Q: The target is a bacterial putative pre-16S rRNA nuclease: MRIMSLDYGDKRIGVAVSDEQGSIAGPLTVIQRESMKKDLQRINELVETYGVARLVVGLPLNMDGSRGETAAKVEKFVNRLKGRVKVPVVYWDERLTSKIAANTLREANARKTRETGTLDKMAAVIILQSYLDQHD

The starting antibody Fv, numbered sequentially along each chain, is: VH: QVQLVQSGAEVKKPGSSVKVSCKASGYSLYFLFLEWVRQAPGQGLEWMGIIIQMFDITDYNQRFKGRVTITADESTSTAYMELSSLRSEDTAVYYCARMGFSKAGSLDLWGQGTLVTVSS VL: DIVMTQTPLSLSVTPGQPASISCRSSQSLLYGGRINVLHWYLQKPGQSPQLLIYEASNRASGVPDRFSGSGSGTDFTLKISRVEAEDVGVYYCMQGWGYPTTFGQGTKLEIK

A model of the two together, with the target as the first chain:
């Protein structure tokens, strides 16, 4: 079964998807945000096109487990998303994710990105692969 | 199950080049964050560079700038590290290693190492 | 580059006794206030390095519980509660905070 991840952002949403066995995460696309309604429709279209069985959304909690402003935005988005898609939507606590690997590479290689949204896709891949590794 | 298998030992003369291979067994190299590390005899570990095929990213330790080239062949699931203008101080065991995503940039899977000896 | 300094560089231990290895970095490895990006490796004689402790304090799969890691920021410690013959080798700390990735000089552990 395929699993998809989302890296929510104010301007862009990075999207990654797994293989059919749910073992390996790969980059899929970047959604340029327009409106809540259009963004949710695009996600649902991807879910159906790729036969996705589960959505994983990164949740940037504070280190003490509390919710900051960014986490609140993600939760609002996910509450709407759950009403639009027909598959389970789960959070991935980003305190459990090595987002550091993606950010470190971005700092070291910022001039080498070849397309808009590469770093957003990279973040989504990291979220998804971290989720798959823990649940395998 | 999953392994990184490297090419065999080589003996080289100063001024020449060496190309070490690293084959990902059990899955495609395309998805790996693959790093190269070397170890001179009796010495510590030194990071050389990284390749991430799915993002078209390659980067190098500036200490080796202009001498190291890291490439990959997706059809054979094999990465290559080429070090040019060899000197005697380049004698080392060369490793490829995978970065673990859930382990904060750790190297959680290592190849067996390739000894490169540079001598006249 | 982030400089990693290990002490001691050599350690000779009677079997069954504890051992402690220190690693100090030239800058904080606490990323985003959340994760200490410091890892420990053991290189047994004739082998590749193997991951022992990740993120300062988490044991890698299959690592015995006599190994523990602690510390934060710039100062980190690896402890072995009871050294066994199979623990012989060279221990390295590594920072994954930034590139280039850098390692401590190594600590050679021997049995008396």
């Amino acid at each position: 079964m395929r699993i998809m991840s989302l890296d929510y952002g104010d301007k862009r949403i990075g999207v990654a998807v797994s293989d059919e066995q749910g073992s390996i995460a790969g980059p899929l696309t970047v959604i340029q945000r327009e409106s809540m309604k259009k963004d949710l429709q695009r996600i649902n279209e991807l879910v159906e096109t790729y036969g996705v069985a589960r959505l994983v959304v990164g949740l940037p909690l504070n280190m003490d487990g509390s919710r900051g402003e960014t986490a609140a935005k993600v939760e609002k988005f996910v509450n709407r998303l759950k009403g639009r898609v027909k598959v389970p939507v789960v959070y991935w606590d980003e305190r459990l994710t090595s987002k550091i690997a993606a950010n470190t590479l971005r700092e070291a290689n910022a001039r080498k990105t070849r397309e808009t949204g590469t770093l957003d896709k990279m973040a989504a891949v990291i979220i998804l692969q971290s989720y798959l590794d823990q649940h395998d | 199950q999953v392994q990184l298998v490297q090419s065999g030992a080589e003996v080289k003369k100063p001024g020449s080049s060496v190309k070490v291979s690293c084959k990902a067994s059990g899955y495609s190299l395309y998805f790996l964050f693959l790093e190269w590390v070397r170890q001179a005899p009796g010495q510590g570990l030194e990071w050389m560079g990284i390749i991430i095929q799915m993002f078209d990213i390659t980067d190098y330790n500036q200490r080796f700038k202009g001498r190291v080239t890291i490439t990959a062949d997706e059809s054979t699931s094999t990465a290559y590290m080429e070090l040019s203008s060899l000197r005697s101080e380049d004698t080392a065991v060369y490793y490829c290693a995978r970065m673990g995503f859930s382990k904060a940039g750790s190297l959680d899977l290592w190849g067996q190492g390739t000894l490169v000896t540079v001598s006249s | 580059d982030i400089v990693m300094t290990q002490t001691p560089l050599s350690l000779s231990v009677t079997p069954g006794q504890p051992a402690s290895i220190s690693c100090r970095s030239s800058q904080s490895l606490l990323y985003g206030g959340r994760i200490n990006v410091l890892h420990w490796y053991l290189q047994k004689p004739g082998q590749s390095p193997q991951l022992l402790i990740y993120e300062a304090s988490n044991r890698a799969s299959g690592v015995p519980d006599r190994f523990s890691g602690s510390g934060s920021g710039t100062d980190f410690t690896l402890k072995i509660s009871r050294v066994e013959a199979e623990d012989v080798g060279v221990y390295y700390c590594m920072q994954g905070w930034g590139y280039p990735t850098t390692f401590g000089q190594g600590t050679k552990l021997e049995i008396k």

A: Every structure and binding outcome here is a computer prediction, not a measurement.

Q: Heavy Phe101, in CDR-H3, rests on target Ile126 and Gln129, and its backbone hydrogen-bonds to target Ser98. Does heavy F101R cost us any binding?

A: No, predicted binding holds about level, but without a gain the starting design remains the parent. The arginine cannot be placed reliably, so contacts do not explain the tolerance.

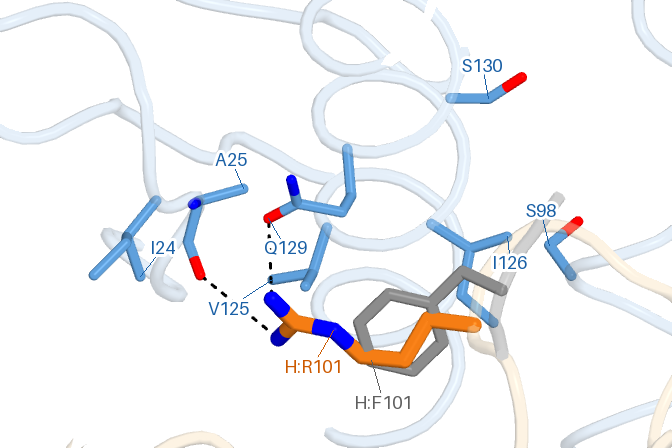
Heavy F101R near target Ser98, Ile126 and Gln129, with the old side chain gray, the new one orange and target residues blue. Each close-up shows one of several predicted models, with close polar atoms joined by dashes; the description keeps to bonds found in a majority of the models.

Q: Heavy Phe33, in CDR-H1, lies against target Leu105 and Ile126. Will heavy F33I let the binder engage more strongly?

A: No, less strongly, by prediction. The new geometry is uncertain, but a smaller, branched side chain may cover this hydrophobic patch less well than a ring.

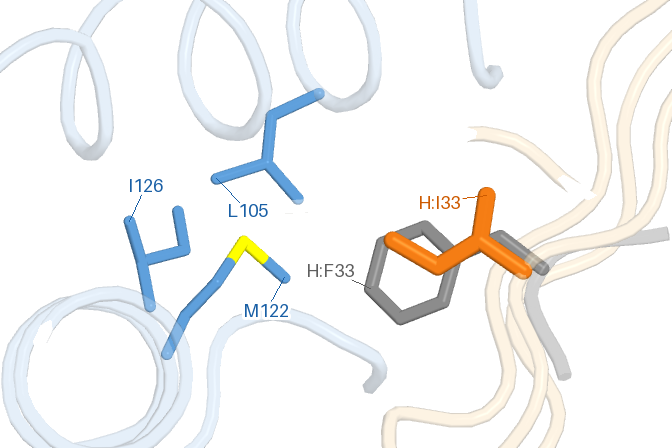
Heavy F33I near target Leu105, Met122 and Ile126.

Q: Light Tyr99, in CDR-L3, contacts target Thr104, Leu105 and Ala108. Which way does light Y99W shift affinity?

A: Downward; predicted affinity drops. No dependable structure emerges, though the larger indole may fit poorly where the phenol sits.

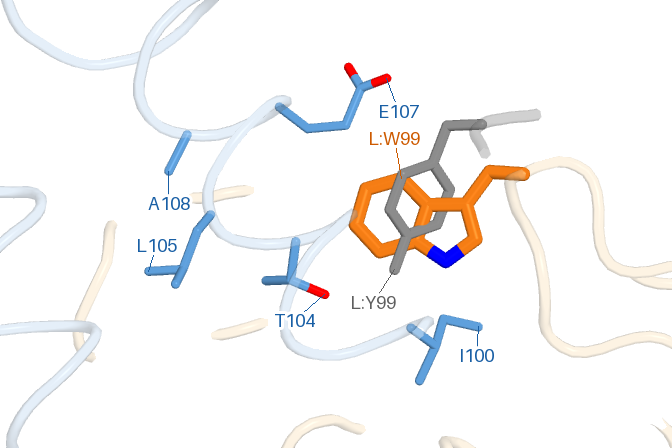
Light Y99W near target Thr104, Leu105 and Ala108.

Q: Heavy Ile57, in CDR-H2, touches target Asn109. Is binding lost with heavy I57H?

A: Yes, computed binding declines. Histidine's contacts are unclear; its flat, polar ring may be a poor replacement for aliphatic packing.

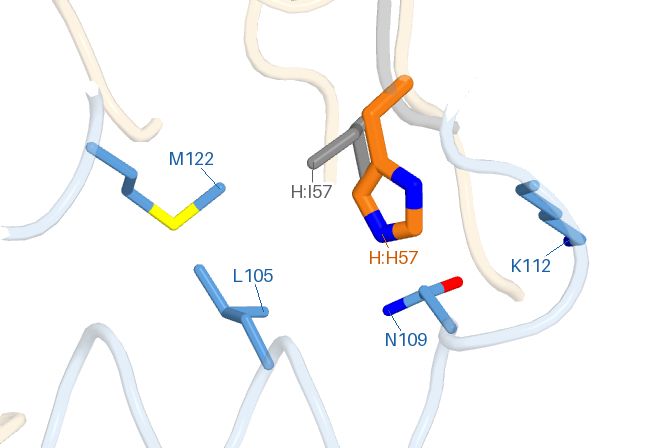
Heavy I57H, overlaid on the parent's pose, near target Leu105, Asn109 and Lys112.

Q: Heavy Ile50, also in CDR-H2, only grazes target Leu105. Does heavy I50Y cost us anything?

A: Yes, some predicted binding is lost. Tyrosine may crowd its neighbours, although the variant's structure is too uncertain to show that.

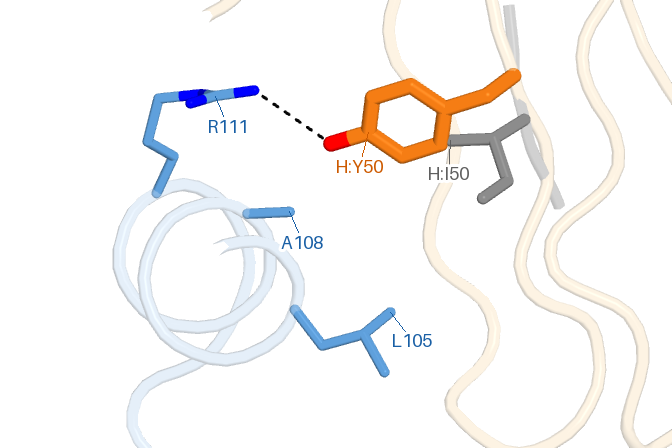
Heavy I50Y near target Leu105, Ala108 and Arg111.

Q: In the same loop, heavy Ile52 sits against target Leu105. Will heavy I52R strengthen engagement?

A: No, engagement is expected to weaken. The arginine's position is unresolved, but bringing a charge into a hydrophobic contact is probably costly.

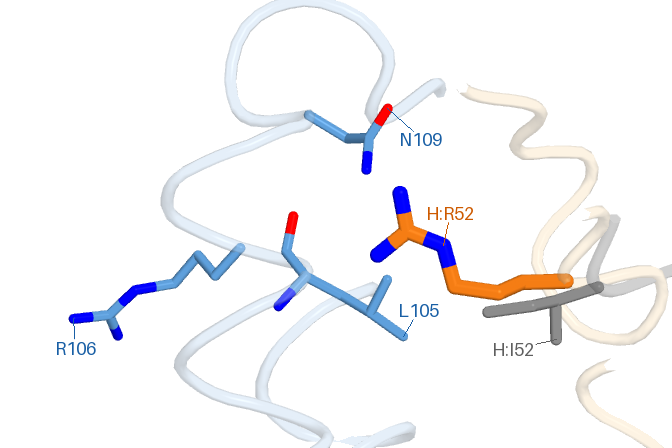
Heavy I52R, overlaid on the parent's pose, near target Leu105, Arg106 and Asn109.

Q: Heavy Phe55, in CDR-H2, nestles among target Pro27, Lys121, Met122 and Val125. In which direction does heavy F55W move affinity?

A: Downward, according to the prediction. There is no trustworthy pose, but this largely nonpolar site may lack room for tryptophan.

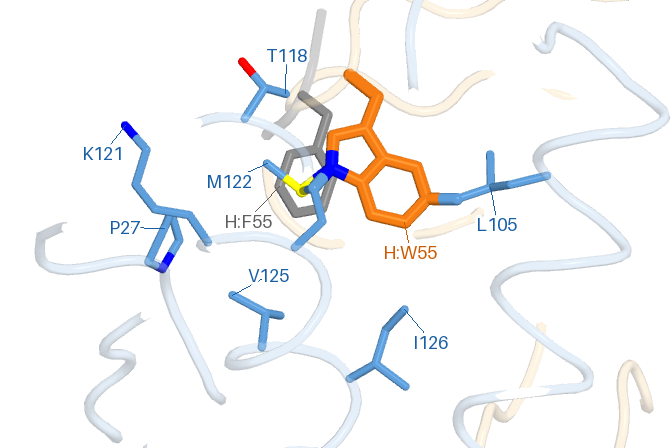
Heavy F55W near target Pro27, Lys121, Met122 and Val125.

Q: Heavy F55Y adds a hydroxyl to the ring in that same site. Is binding lost?

A: Yes, modelled binding declines, again without a clear structure. The hydroxyl may lack space or a polar partner. Both substitutions add bulk and a polar group, suggesting that the site prefers a plain phenyl ring.

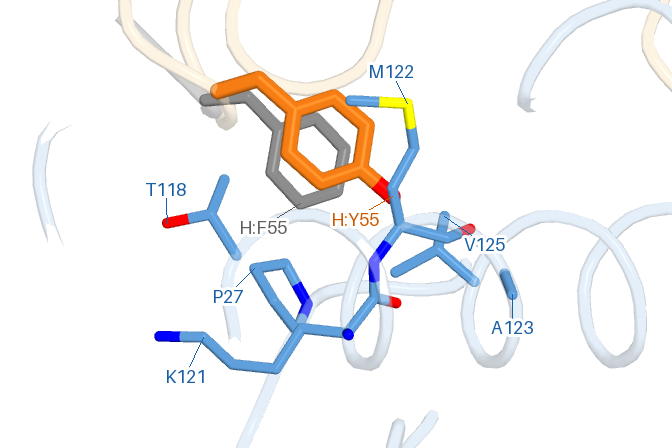
Heavy F55Y, overlaid on the parent's pose, near target Pro27, Lys121, Met122 and Val125.

Q: Light Arg34, in CDR-L1, leans on target Met63. Does light R34Y cost us any binding?

A: No, it gains predicted binding and becomes the parent. Tyrosine keeps target Met63 and adds Arg95, where a neutral ring plausibly fits better than another positive charge.

The binder also shifts. Light Tyr31 stops packing against target Ile100 and Asn103, and light Ile35 leaves Ile100. Heavy Asp59 hydrogen-bonds to the backbone of target Ala108 and meets target Glu107, despite their like charges. The gain may therefore reflect more than the ring's own contacts.

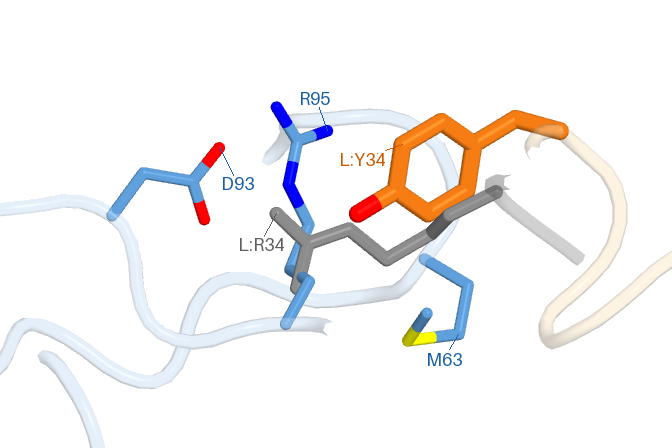
Light R34Y, with the old binder overlaid on the new pose, near target Met63, Asp93 and Arg95.

Q: In this parent, light Tyr99 lies against target Asn103 and Glu107. Will light Y99M make the binder engage more strongly?

A: No, less strongly in the prediction. Methionine's placement is uncertain, but a flexible chain may not reproduce the ring's flat contact with the helix.

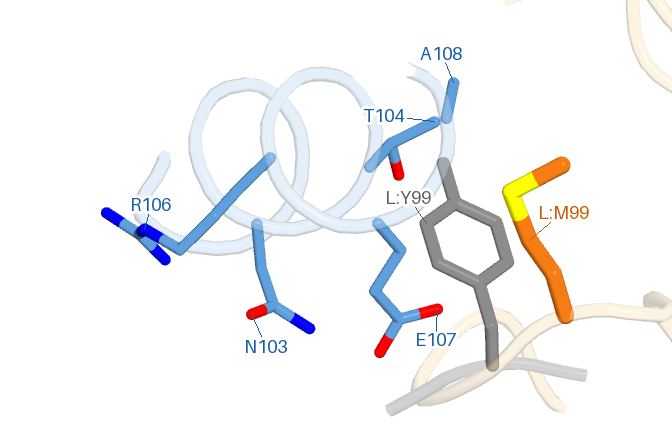
Light Y99M near target Asn103, Thr104 and Glu107.

Q: Starting from those same tyrosine contacts, which way does light Y99V shift affinity?

A: Sharply downward, as computed. No reliable pose is available, but valine is probably too short to span the contact. With tryptophan and methionine also behind, tyrosine's size and shape both seem to matter.

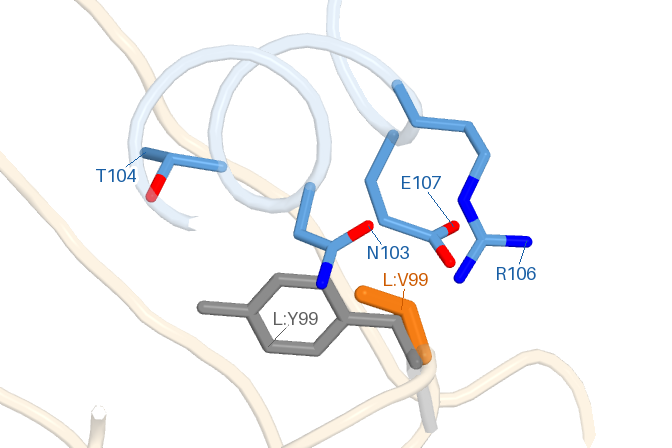
Light Y99V, overlaid on the parent's pose, near target Asn103, Thr104 and Glu107.

Q: Heavy Phe33 now touches target Thr104 and Met122. Is binding lost with heavy F33L?

A: Yes, predicted binding falls steeply. The new contacts cannot be assigned, but as with isoleucine, hydrophobicity without the ring's reach appears insufficient.

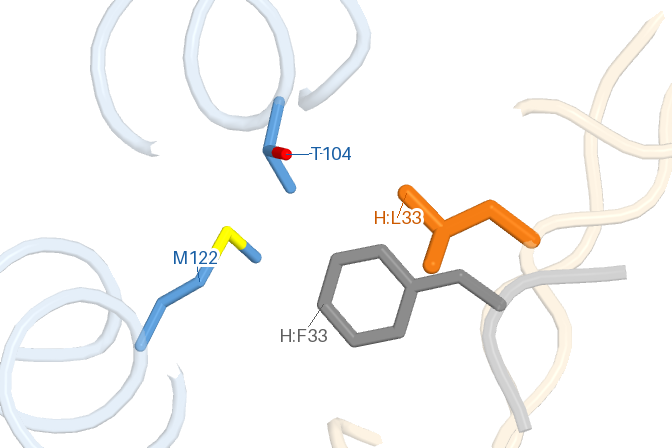
Heavy F33L near target Thr104 and Met122.

Q: Heavy Phe31, in CDR-H1, covers target Ile24, Ala25 and Gly26. Does heavy F31M cost us anything?

A: Yes, binding is predicted to weaken. The variant's arrangement is unclear; a flat ring may simply lie better over the small alanine and glycine.

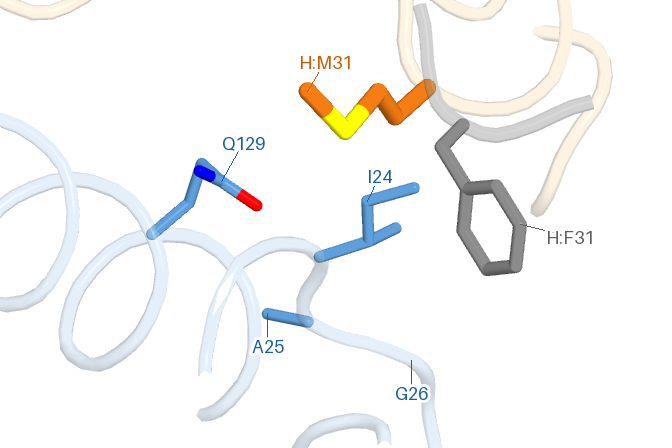
Heavy F31M near target Ile24, Ala25 and Gly26.

Q: Light Tyr31, in CDR-L1, contacts target Met63, Leu96 and Lys99. Will light Y31R tighten engagement?

A: No, modelled engagement weakens. Arginine retains only target Lys99, and light Trp97 loses its packing and backbone hydrogen bond with that lysine. Heavy Asp56 gains a salt bridge to target Lys112, apparently too little to offset lost packing and a positive charge beside Lys99.

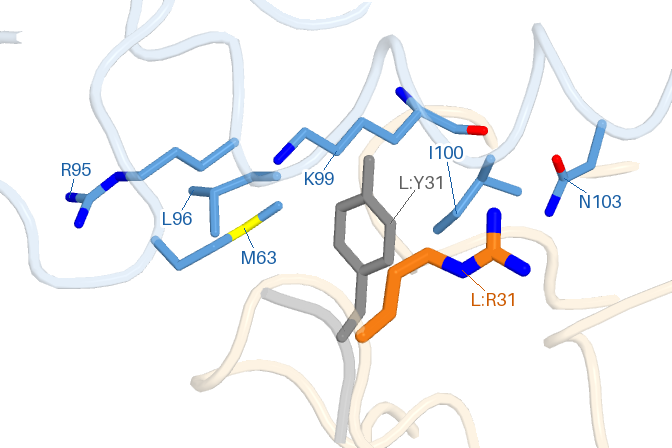
Light Y31R near target Met63, Leu96 and Lys99.

Q: Heavy Leu29, in CDR-H1, has no consistent contact with the target. Predict the direction in which heavy L29V shifts affinity.

A: Upward; predicted affinity rises, and this variant becomes the parent. Valine makes no consistent contact either, and heavy Phe55 loses one with target Thr118, so contacts do not explain the gain. The smaller residue might help the loop settle.

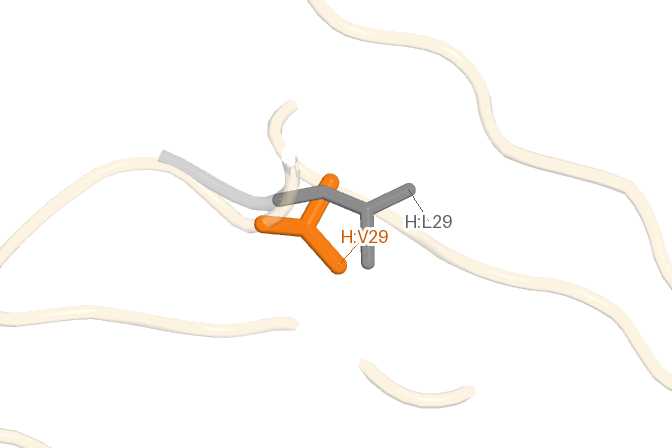
Heavy L29V, with no target residue close enough to be drawn.

Q: Heavy Gln53, in CDR-H2, also lacks a stable target contact. Is binding lost with heavy Q53A?

A: No, the prediction shows a gain, and the substitution is carried forward. Alanine forms no lasting contact, while heavy Asp108 approaches the like-charged target Asp133, which hardly accounts for an improvement. An indirect effect on the loop bearing heavy Met54 and Phe55 is possible.

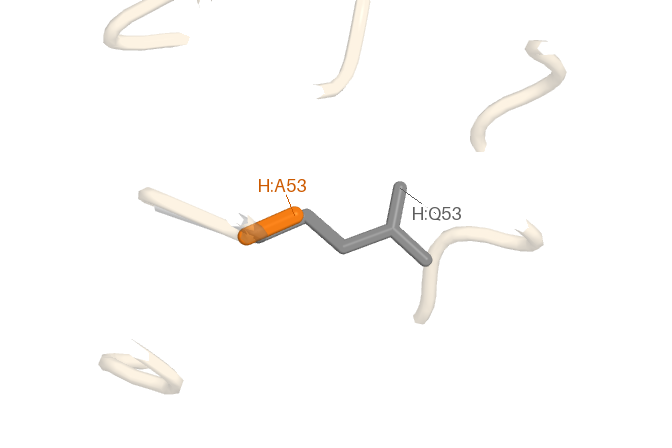
Heavy Q53A, with no target residue close enough to be drawn.

Q: In this round's parent, heavy Phe33 rests on target Met122 and Ile126. Does heavy F33L cost us binding here?

A: Yes, the predicted loss is again large. Leucine holds no stable target contact, the binder shifts, and heavy Phe101 leaves target Ser130. Heavy Asp59 and Asp108 move away from target Glu107 and Asp133, but any relief of repulsion seems insufficient. The ring probably helps anchor the binder.

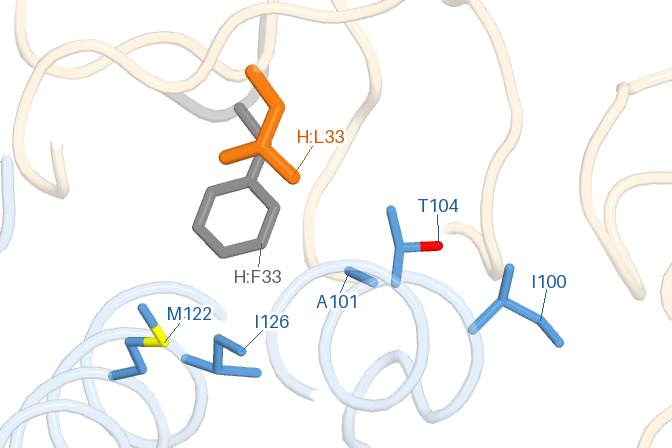
Heavy F33L near target Thr104, Met122 and Ile126.

Q: Which design ranks best overall?

A: The one combining light R34Y with heavy L29V/Q53A. It is predicted to bind far better than the start, with moderate confidence in its interface. Its sequence is: VH: QVQLVQSGAEVKKPGSSVKVSCKASGYSVYFLFLEWVRQAPGQGLEWMGIIIAMFDITDYNQRFKGRVTITADESTSTAYMELSSLRSEDTAVYYCARMGFSKAGSLDLWGQGTLVTVSS VL: DIVMTQTPLSLSVTPGQPASISCRSSQSLLYGGYINVLHWYLQKPGQSPQLLIYEASNRASGVPDRFSGSGSGTDFTLKISRVEAEDVGVYYCMQGWGYPTTFGQGTKLEIK

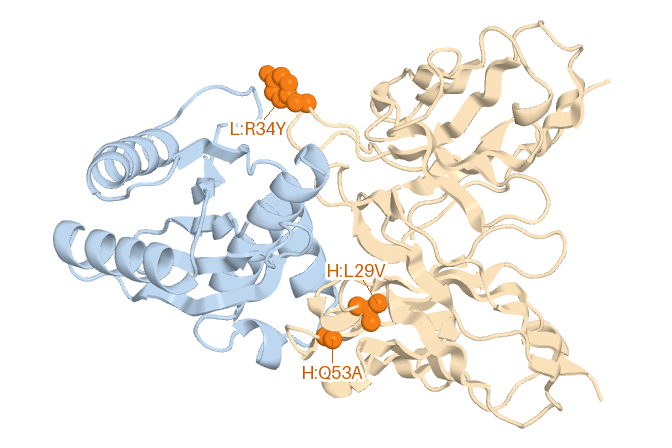
The whole final complex, with the target pale blue, the binder pale orange, and the side chains of light R34Y and heavy L29V/Q53A as orange spheres.

Q: What does this target want from a binder?

A: The predictions favor aromatic side chains of closely matched size. On the heavy chain, that means Phe31 over target Ile24 and Gly26, Phe33 against Met122 and Ile126, and Phe55 among Pro27, Lys121, Met122 and Val125. Heavy Ile52 and Ile57 add aliphatic packing around target Thr104. Heavy Phe101 contacts the target broadly, although arginine is tolerated there in the starting design.

On the light chain, they favor Tyr31 and Tyr34 around target Met63, and Tyr99 against target Asn103 and Glu107. Polar support comes from the backbone of light Trp97, bonded to target Lys99 and Asn103, and from heavy Asp56, paired with target Lys112. Away from direct contact, the smaller heavy Val29 and Ala53 are preferred.

The predictions argue against swapping the rings at heavy 31 and 33 or light 99 for aliphatic chains, enlarging heavy 50, heavy 55 or light 99, placing histidine at heavy 57, and putting arginine at heavy 52, light 31 or light 34.